# Fitting a minibinder around a phenylalanine on an ASCH domain

A phenylalanine sits at the end of a short, leucine-rich helix in an ASCH domain-containing protein from a termite gut metagenome. That ring and its neighbours were the target site for a 75-residue minibinder. Structures here were computed, and every verdict on binding came from a prediction rather than a measurement.

Target sequence: MFMDAIGWNIKIKFKPNLLKQLFMIVVITLSKTFFTGHSRHCESTMFREKVLEGIKIHTCRQNYEYWKCKIKRLKEVGGVLSIRQWSGKPFYSKQEIITEVPADVVGIQMLSLWKNFEYAVVGCWKVITPVELALNDGLLLEDYQAWFAPVLKKNKEEVIHFALIHFTDFRY

Starting binder: QSFFGFSPEELLEAAKEMHEMSAEEFAKFAKENSNEGFEDALSRLLAFAQENGLSDSPGFEAAREYAEKLKAENQ

The predicted pose of the binder on its target:
Amino acid sequence: MFMDAIGWNIKIKFKPNLLKQLFMIVVITLSKTFFTGHSRHCESTMFREKVLEGIKIHTCRQNYEYWKCKIKRLKEVGGVLSIRQWSGKPFYSKQEIITEVPADVVGIQMLSLWKNFEYAVVGCWKVITPVELALNDGLLLEDYQAWFAPVLKKNKEEVIHFALIHFTDFRY
Amino acid sequence: QSFFGFSPEELLEAAKEMHEMSAEEFAKFAKENSNEGFEDALSRLLAFAQENGLSDSPGFEAAREYAEKLKAENQ
């Protein structure tokens, strides 16, 4: 089927940088199971299902400044956040797409956690309940704590800043 | 299915843009826009272009070679 030149010209007028947008993909992989050092080691996280059901609405990553820059670039270009899982062993299997989130929905907030989980602070000022934080990440509170305890214990500083990367328009 | 947030018309526009690239222009595009998702996005565009009769061009020939190189590196 041949495309009408008039129709093509109209598309060009309204969609500059379309090829660049199509290739602006930020990938986030979610674990299928709890890692070896977790109390629920080898159990399914159910993260795929929780993302698709709107239960897991964000993820927490180290290196806030790195993610802030990546998300800023994503939103400037207008690409997508691609949420994926490894089909098998990480780095040795195909990635499977769970869902893709348009850049205008994606968000990022700084999360500050103290070593013993005394406080959860968003944006350097807003104290939130650790239960709410964990549930929105798709975990029971104790599972969330077990997930991040090794990172917090290993760090020399009392507080660690994380990137909360939002899959929905929810913000704290 | 289709790319999230892109209509078939938008995909056709993107395919025509790549169709008009030289091999050198594609190499520059790939270098400047490479990321973890690049191979997957390229594979999807290549499939779409083939379905629409646009894949026979220097740009898409270079794109196919690049995609095969990326697959070999991940083995």

In the starting model, the binder's three helices gathered around the target's phenylalanine, F23, and the nearby L18, L19 and L22. Binder loops reached the strands alongside. A script chose the mutations, and each variant was built on the best design so far, the working design.

## F4P and E10Q

Binder F4, in the opening loop, lay against target E100 and P102, while E10 in the first helix touched target L18. The binder bearing F4P and E10Q outperformed the starting design in the prediction and became the working design.

P4 kept only the E100 contact, and Q10 still met L18. Proline may have stiffened the loop, or a neutral glutamine may have suited the leucine better, but neither was tested alone.

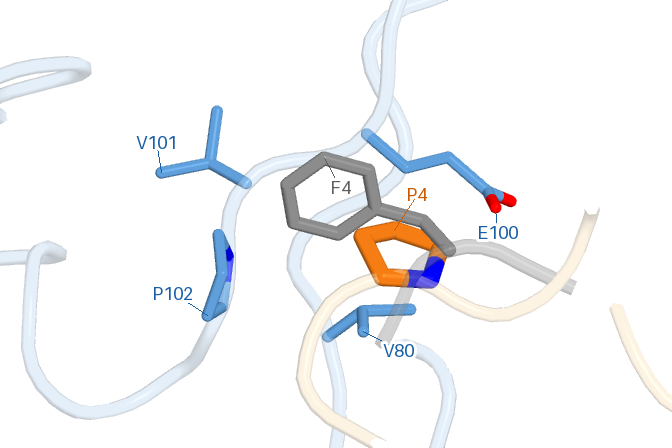
F4P near target V80, E100, V101 and P102, with the old side chain gray, the new one orange and target residues blue. Throughout, dashed lines are the polar contacts of just the one model drawn; the text counts only contacts that most of the models share.

## G5V

Binder G5, in the same loop, only grazed target P102. The G5V variant's predicted affinity sank below the working design's, and it was set aside.

The valine reached target V80, E100 and P102, and binder F29 picked up target K20. These added contacts do not explain the decline.

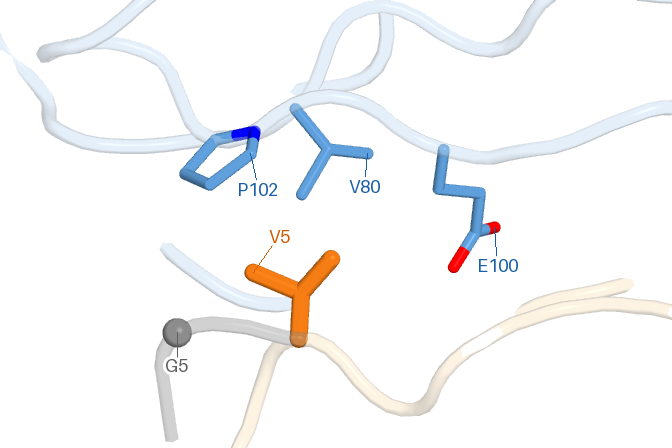
G5V with target V80, E100 and P102.

## F6Y and A14M

The binder's loop residue F6 rested on target Q21 and L22, and A14 in the first helix met L18 and L19. With F6Y and A14M, the binder was predicted to engage the target far less tightly than the working design.

No reliable binding mode emerged. Both mutations added bulk beside the target helix, so crowding is plausible, though either could have been responsible.

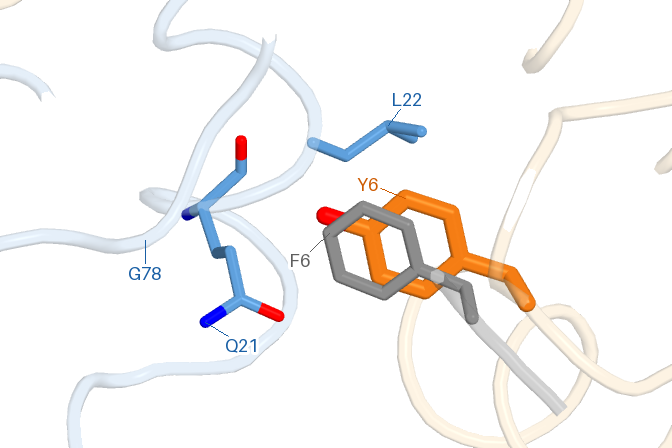
F6Y with target Q21, L22 and G78.

## A41D and L42N

Binder A41 and L42, in the third helix, both touched target F23. Engineered into the working design, A41D and L42N greatly loosened predicted binding.

The model could not settle on a complex. Burying an acid and an amide against a phenyl ring strips them of water without offering good hydrogen bonds, a likely cost for this pair.

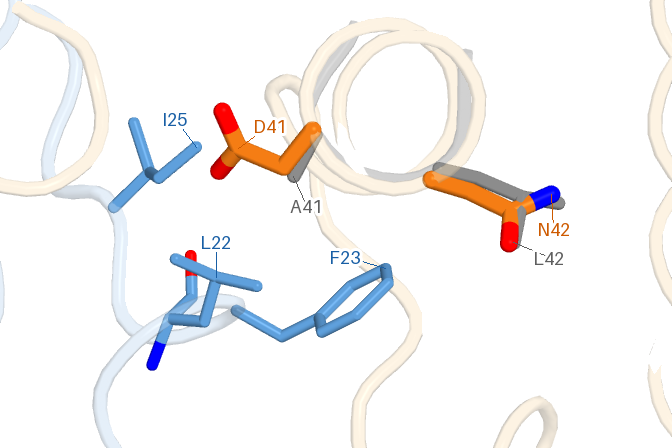
A41D and L42N, laid onto the earlier design's pose, with target L22, F23 and I25.

## R44N

Binder R44, in the third helix, formed a salt bridge with target E100. The binder bearing R44N underperformed the working design in the prediction.

Asparagine made no lasting contact with the target, and neighbouring binder L45 lost its hold on target L22. The arginine may have mattered as much for supporting local packing as for its charge.

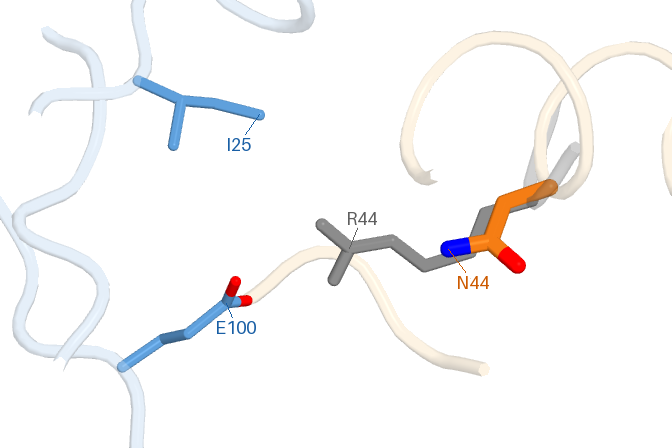
R44N with target I25 and E100.

## E36W

Binder E36, in the loop before the third helix, leaned on target V27. The E36W variant's computed affinity fell far below the working design's.

Its position on the target became uncertain. Tryptophan might seem a natural partner for valine, but this spot probably lacked room for it or favored a polar group.

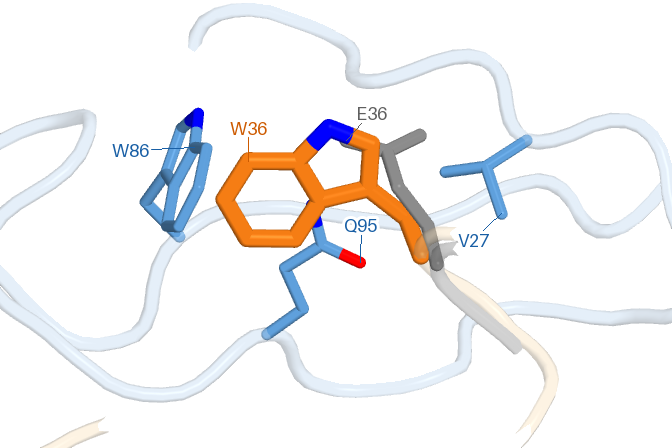
E36W with target V27, W86 and Q95.

## P4L and A41P

Binder P4 touched target E100, and A41 sat against F23. Carrying P4L and A41P, the binder was expected to hold the target much less tightly than the working design.

No trustworthy complex was found. Proline inside a helix breaks its backbone hydrogen bonding, making A41P the likelier culprit, although P4L was not tested separately.

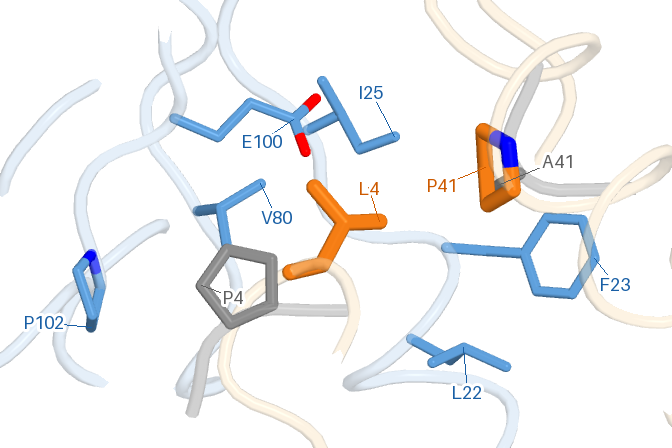
P4L and A41P, laid onto the earlier design's pose, with target L22, F23, I25, V80, E100 and P102.

## F29L and A41G

Binder F29, in the second helix, spanned target L19 and F23, with A41 also meeting F23. Introducing F29L and A41G sharply weakened predicted binding relative to the working design.

The model gave no dependable placement. Both mutations removed carbon from around the target's ring, possibly leaving a cavity, and glycine also tends to destabilize helices.

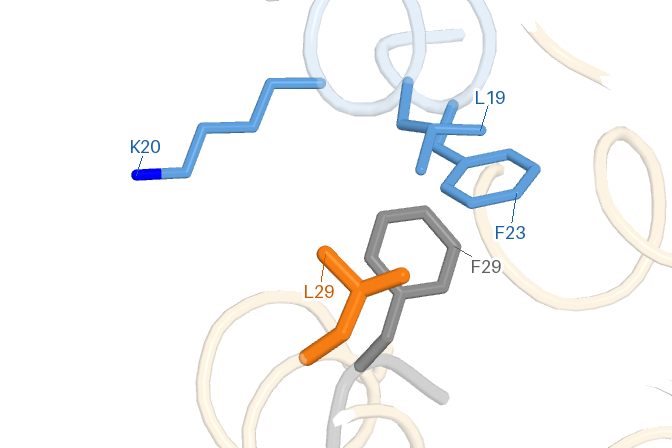
F29L with target L19, K20 and F23.

## F29L

Here only binder F29, the ring against target L19 and F23, changed. The binder bearing F29L was predicted to underperform the working design by a wide margin.

Leucine still reached both residues, but binder L11 lost target L22, A14 lost L19, and L45 lost F23. The larger ring apparently braced the whole hydrophobic cluster. F29L was therefore enough for a large drop without A41G.

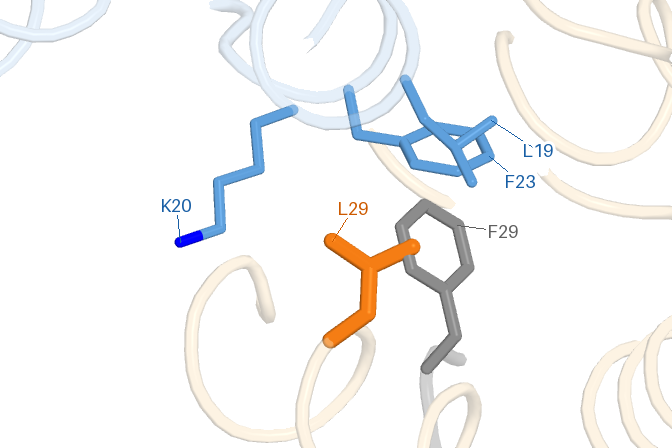
F29L with target L19, K20 and F23.

## F3N

Binder F3, in the opening loop, covered target L22. The F3N variant's modelled affinity dropped below the working design's.

Asparagine left L22 and merely brushed target E100, which binder P4 no longer touched. Losing a hydrophobic anchor probably let the loop drift.

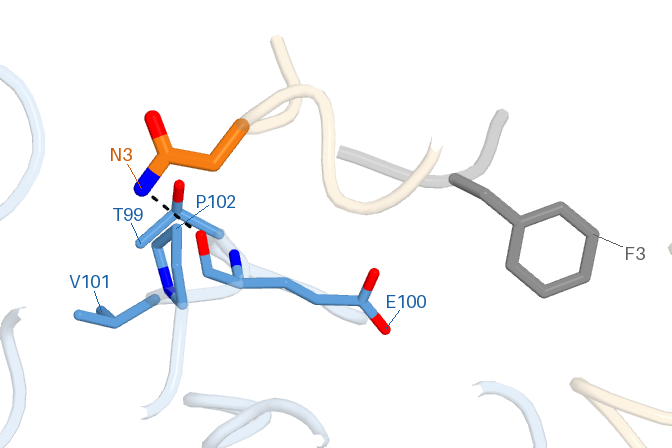
F3N, with the old binder laid onto the new pose, near target T99, E100, V101 and P102.

## E17S and R44L

Binder E17, in the first helix, lay against target L19, while R44 paired with E100. With E17S and R44L, the binder engaged the target far less tightly than the working design, according to the prediction.

No convincing arrangement remained. Two long, charged side chains were removed together, so their effects could not be separated.

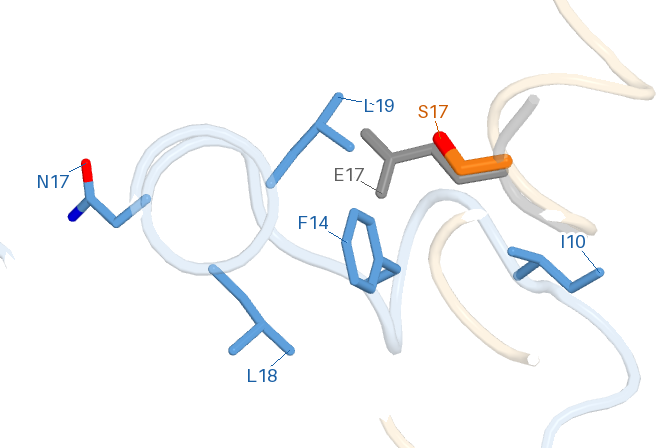
E17S with target I10, F14, N17, L18 and L19.

## N35R

The binder's loop residue N35 hydrogen-bonded to the backbone of target F23. Engineered into the working design, N35R tightened predicted binding and was carried forward.

Arginine kept that bond. Elsewhere, binder M18 lost touch with target F23, while binder E17 settled against target L18 and gained hydrogen bonds to the backbone of L18 and L19. The benefit may have been indirect, arising from a small shift in how the binder sat.

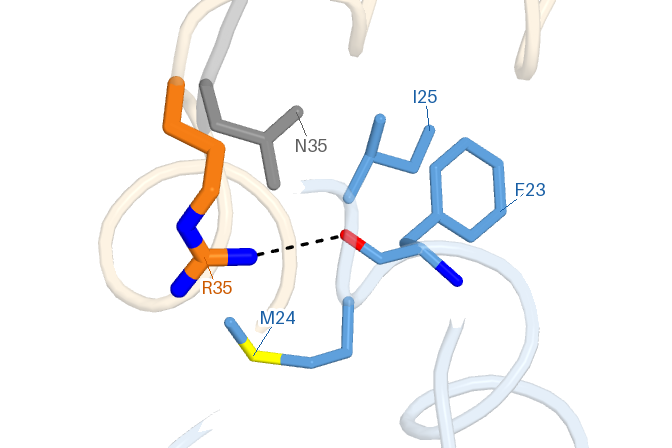
N35R with target F23, M24 and I25.

## G5V and L45F

Binder G5 skimmed target P102, and L45 in the third helix touched L22 and F23. The binder bearing G5V and L45F far outperformed the working design in the prediction, and both mutations were kept.

F45 extended to target L19 while retaining L22 and F23. V5 again met target V80, E100 and P102, and binder F6 gained V80. Binder P4 lost its contact with target E100, as did R44, so that salt bridge was evidently dispensable here.

Since G5V alone had hurt, fuller packing by F45 is an attractive explanation. However, L45F was never isolated, and the valine may have behaved differently alongside F45 and R35.

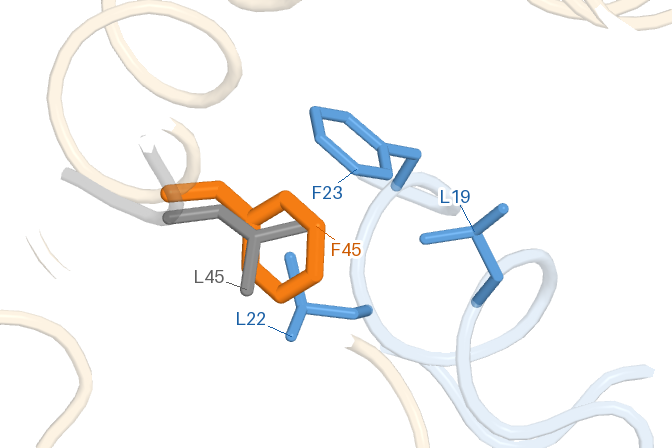
L45F with target L19, L22 and F23.

## E17K and E36D

Binder E17 now touched target N17, L18 and L19, hydrogen-bonding to the leucines' backbone. Binder E36 contacted target V27 and hydrogen-bonded to Q95. With E17K and E36D, predicted affinity sank far below the working design's.

K17 only grazed target P16, and D36 barely reached target I25, V27 and K70. Binder M18 lost target L19, and R35 lost its bond to F23. The return of R44's salt bridge did not compensate. Either mutation could have unseated the binder, since both gave up hydrogen bonds.

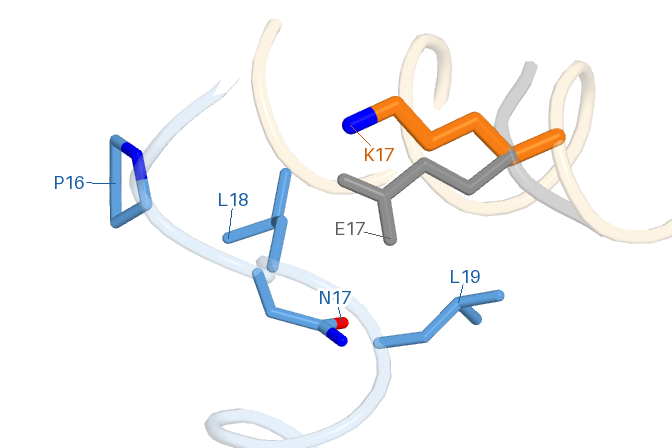
E17K with target P16, N17, L18 and L19.

## E17K

This variant changed only binder E17, the partner of the target's L18 and L19 backbone. The binder bearing E17K was modelled as engaging the target far less tightly than the working design.

Lysine found no stable partner, and binder F6 lost target V80. The first turn of a helix exposes backbone NH groups, which glutamate can cap and lysine cannot. That probably explains why E17K was so costly even without E36D.

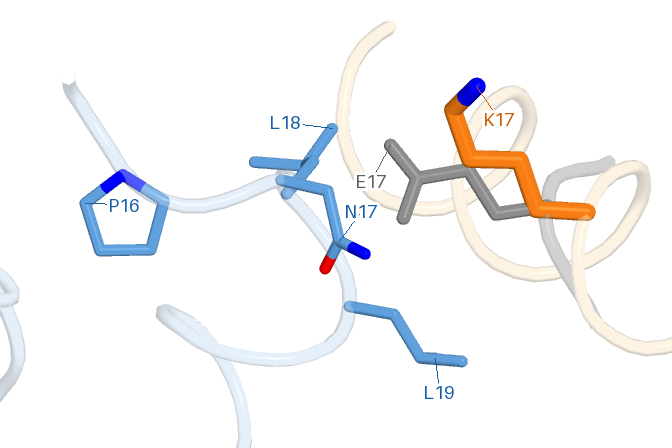
E17K with target P16, N17, L18 and L19.

## F38L and F45I

In the binder's third helix, F38 met target F23, and F45 spanned L19, L22 and F23. Built into the working design, F38L and F45I greatly loosened predicted binding.

The complex could no longer be modelled with confidence. Both replacements were hydrophobic, which suggests that size or aromatic shape mattered at one or both positions.

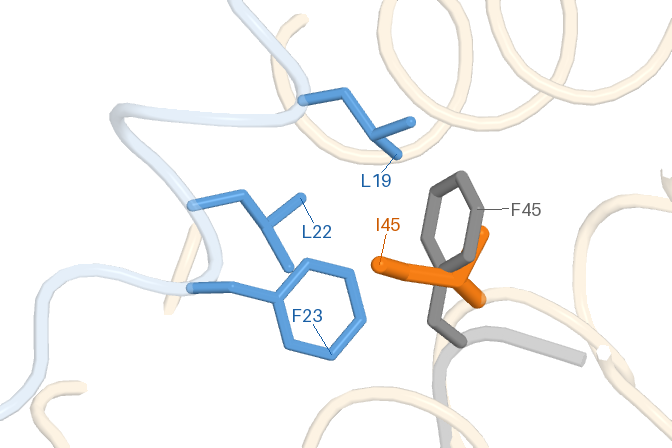
F45I, laid onto the earlier design's pose, with target L19, L22 and F23.

## What this target wants

The best design carried F4P, G5V, E10Q, N35R and L45F. Its interface was modelled confidently, and its predicted binding far exceeded the starting design's.

Final binder: QSFPVFSPEQLLEAAKEMHEMSAEEFAKFAKENSREGFEDALSRFLAFAQENGLSDSPGFEAAREYAEKLKAENQ

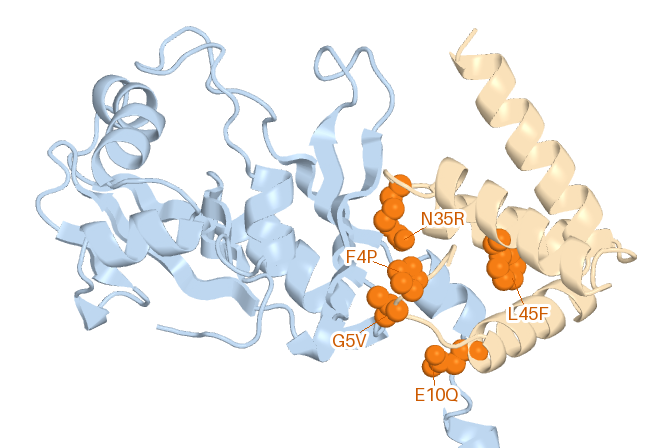
The final complex, with the target pale blue, the binder pale orange and side chains that differ from the start as orange spheres.

Above all, the predictions favor a well-filled hydrophobic cradle around target L19, L22 and F23. Single mutations supported phenylalanine at binder positions 29 and 3. Paired mutations pointed, less directly, to aromatic rings at 38 and 45, alanine at 41 and leucine at 42.

Around that core, they favor polar side chains that reach specific partners: binder E17 at the start of the target helix, R35 at the backbone of target F23, and E36 beside target V27 and Q95. Arginine fared better than asparagine at binder position 44, although the best design did without its salt bridge.

The predictions argue against shrinking the binder's aromatic core, placing lysine at 17 or putting tryptophan at 36. More tentatively, they disfavor polar or helix-breaking residues facing target F23, and extra bulk at binder positions 6 and 14.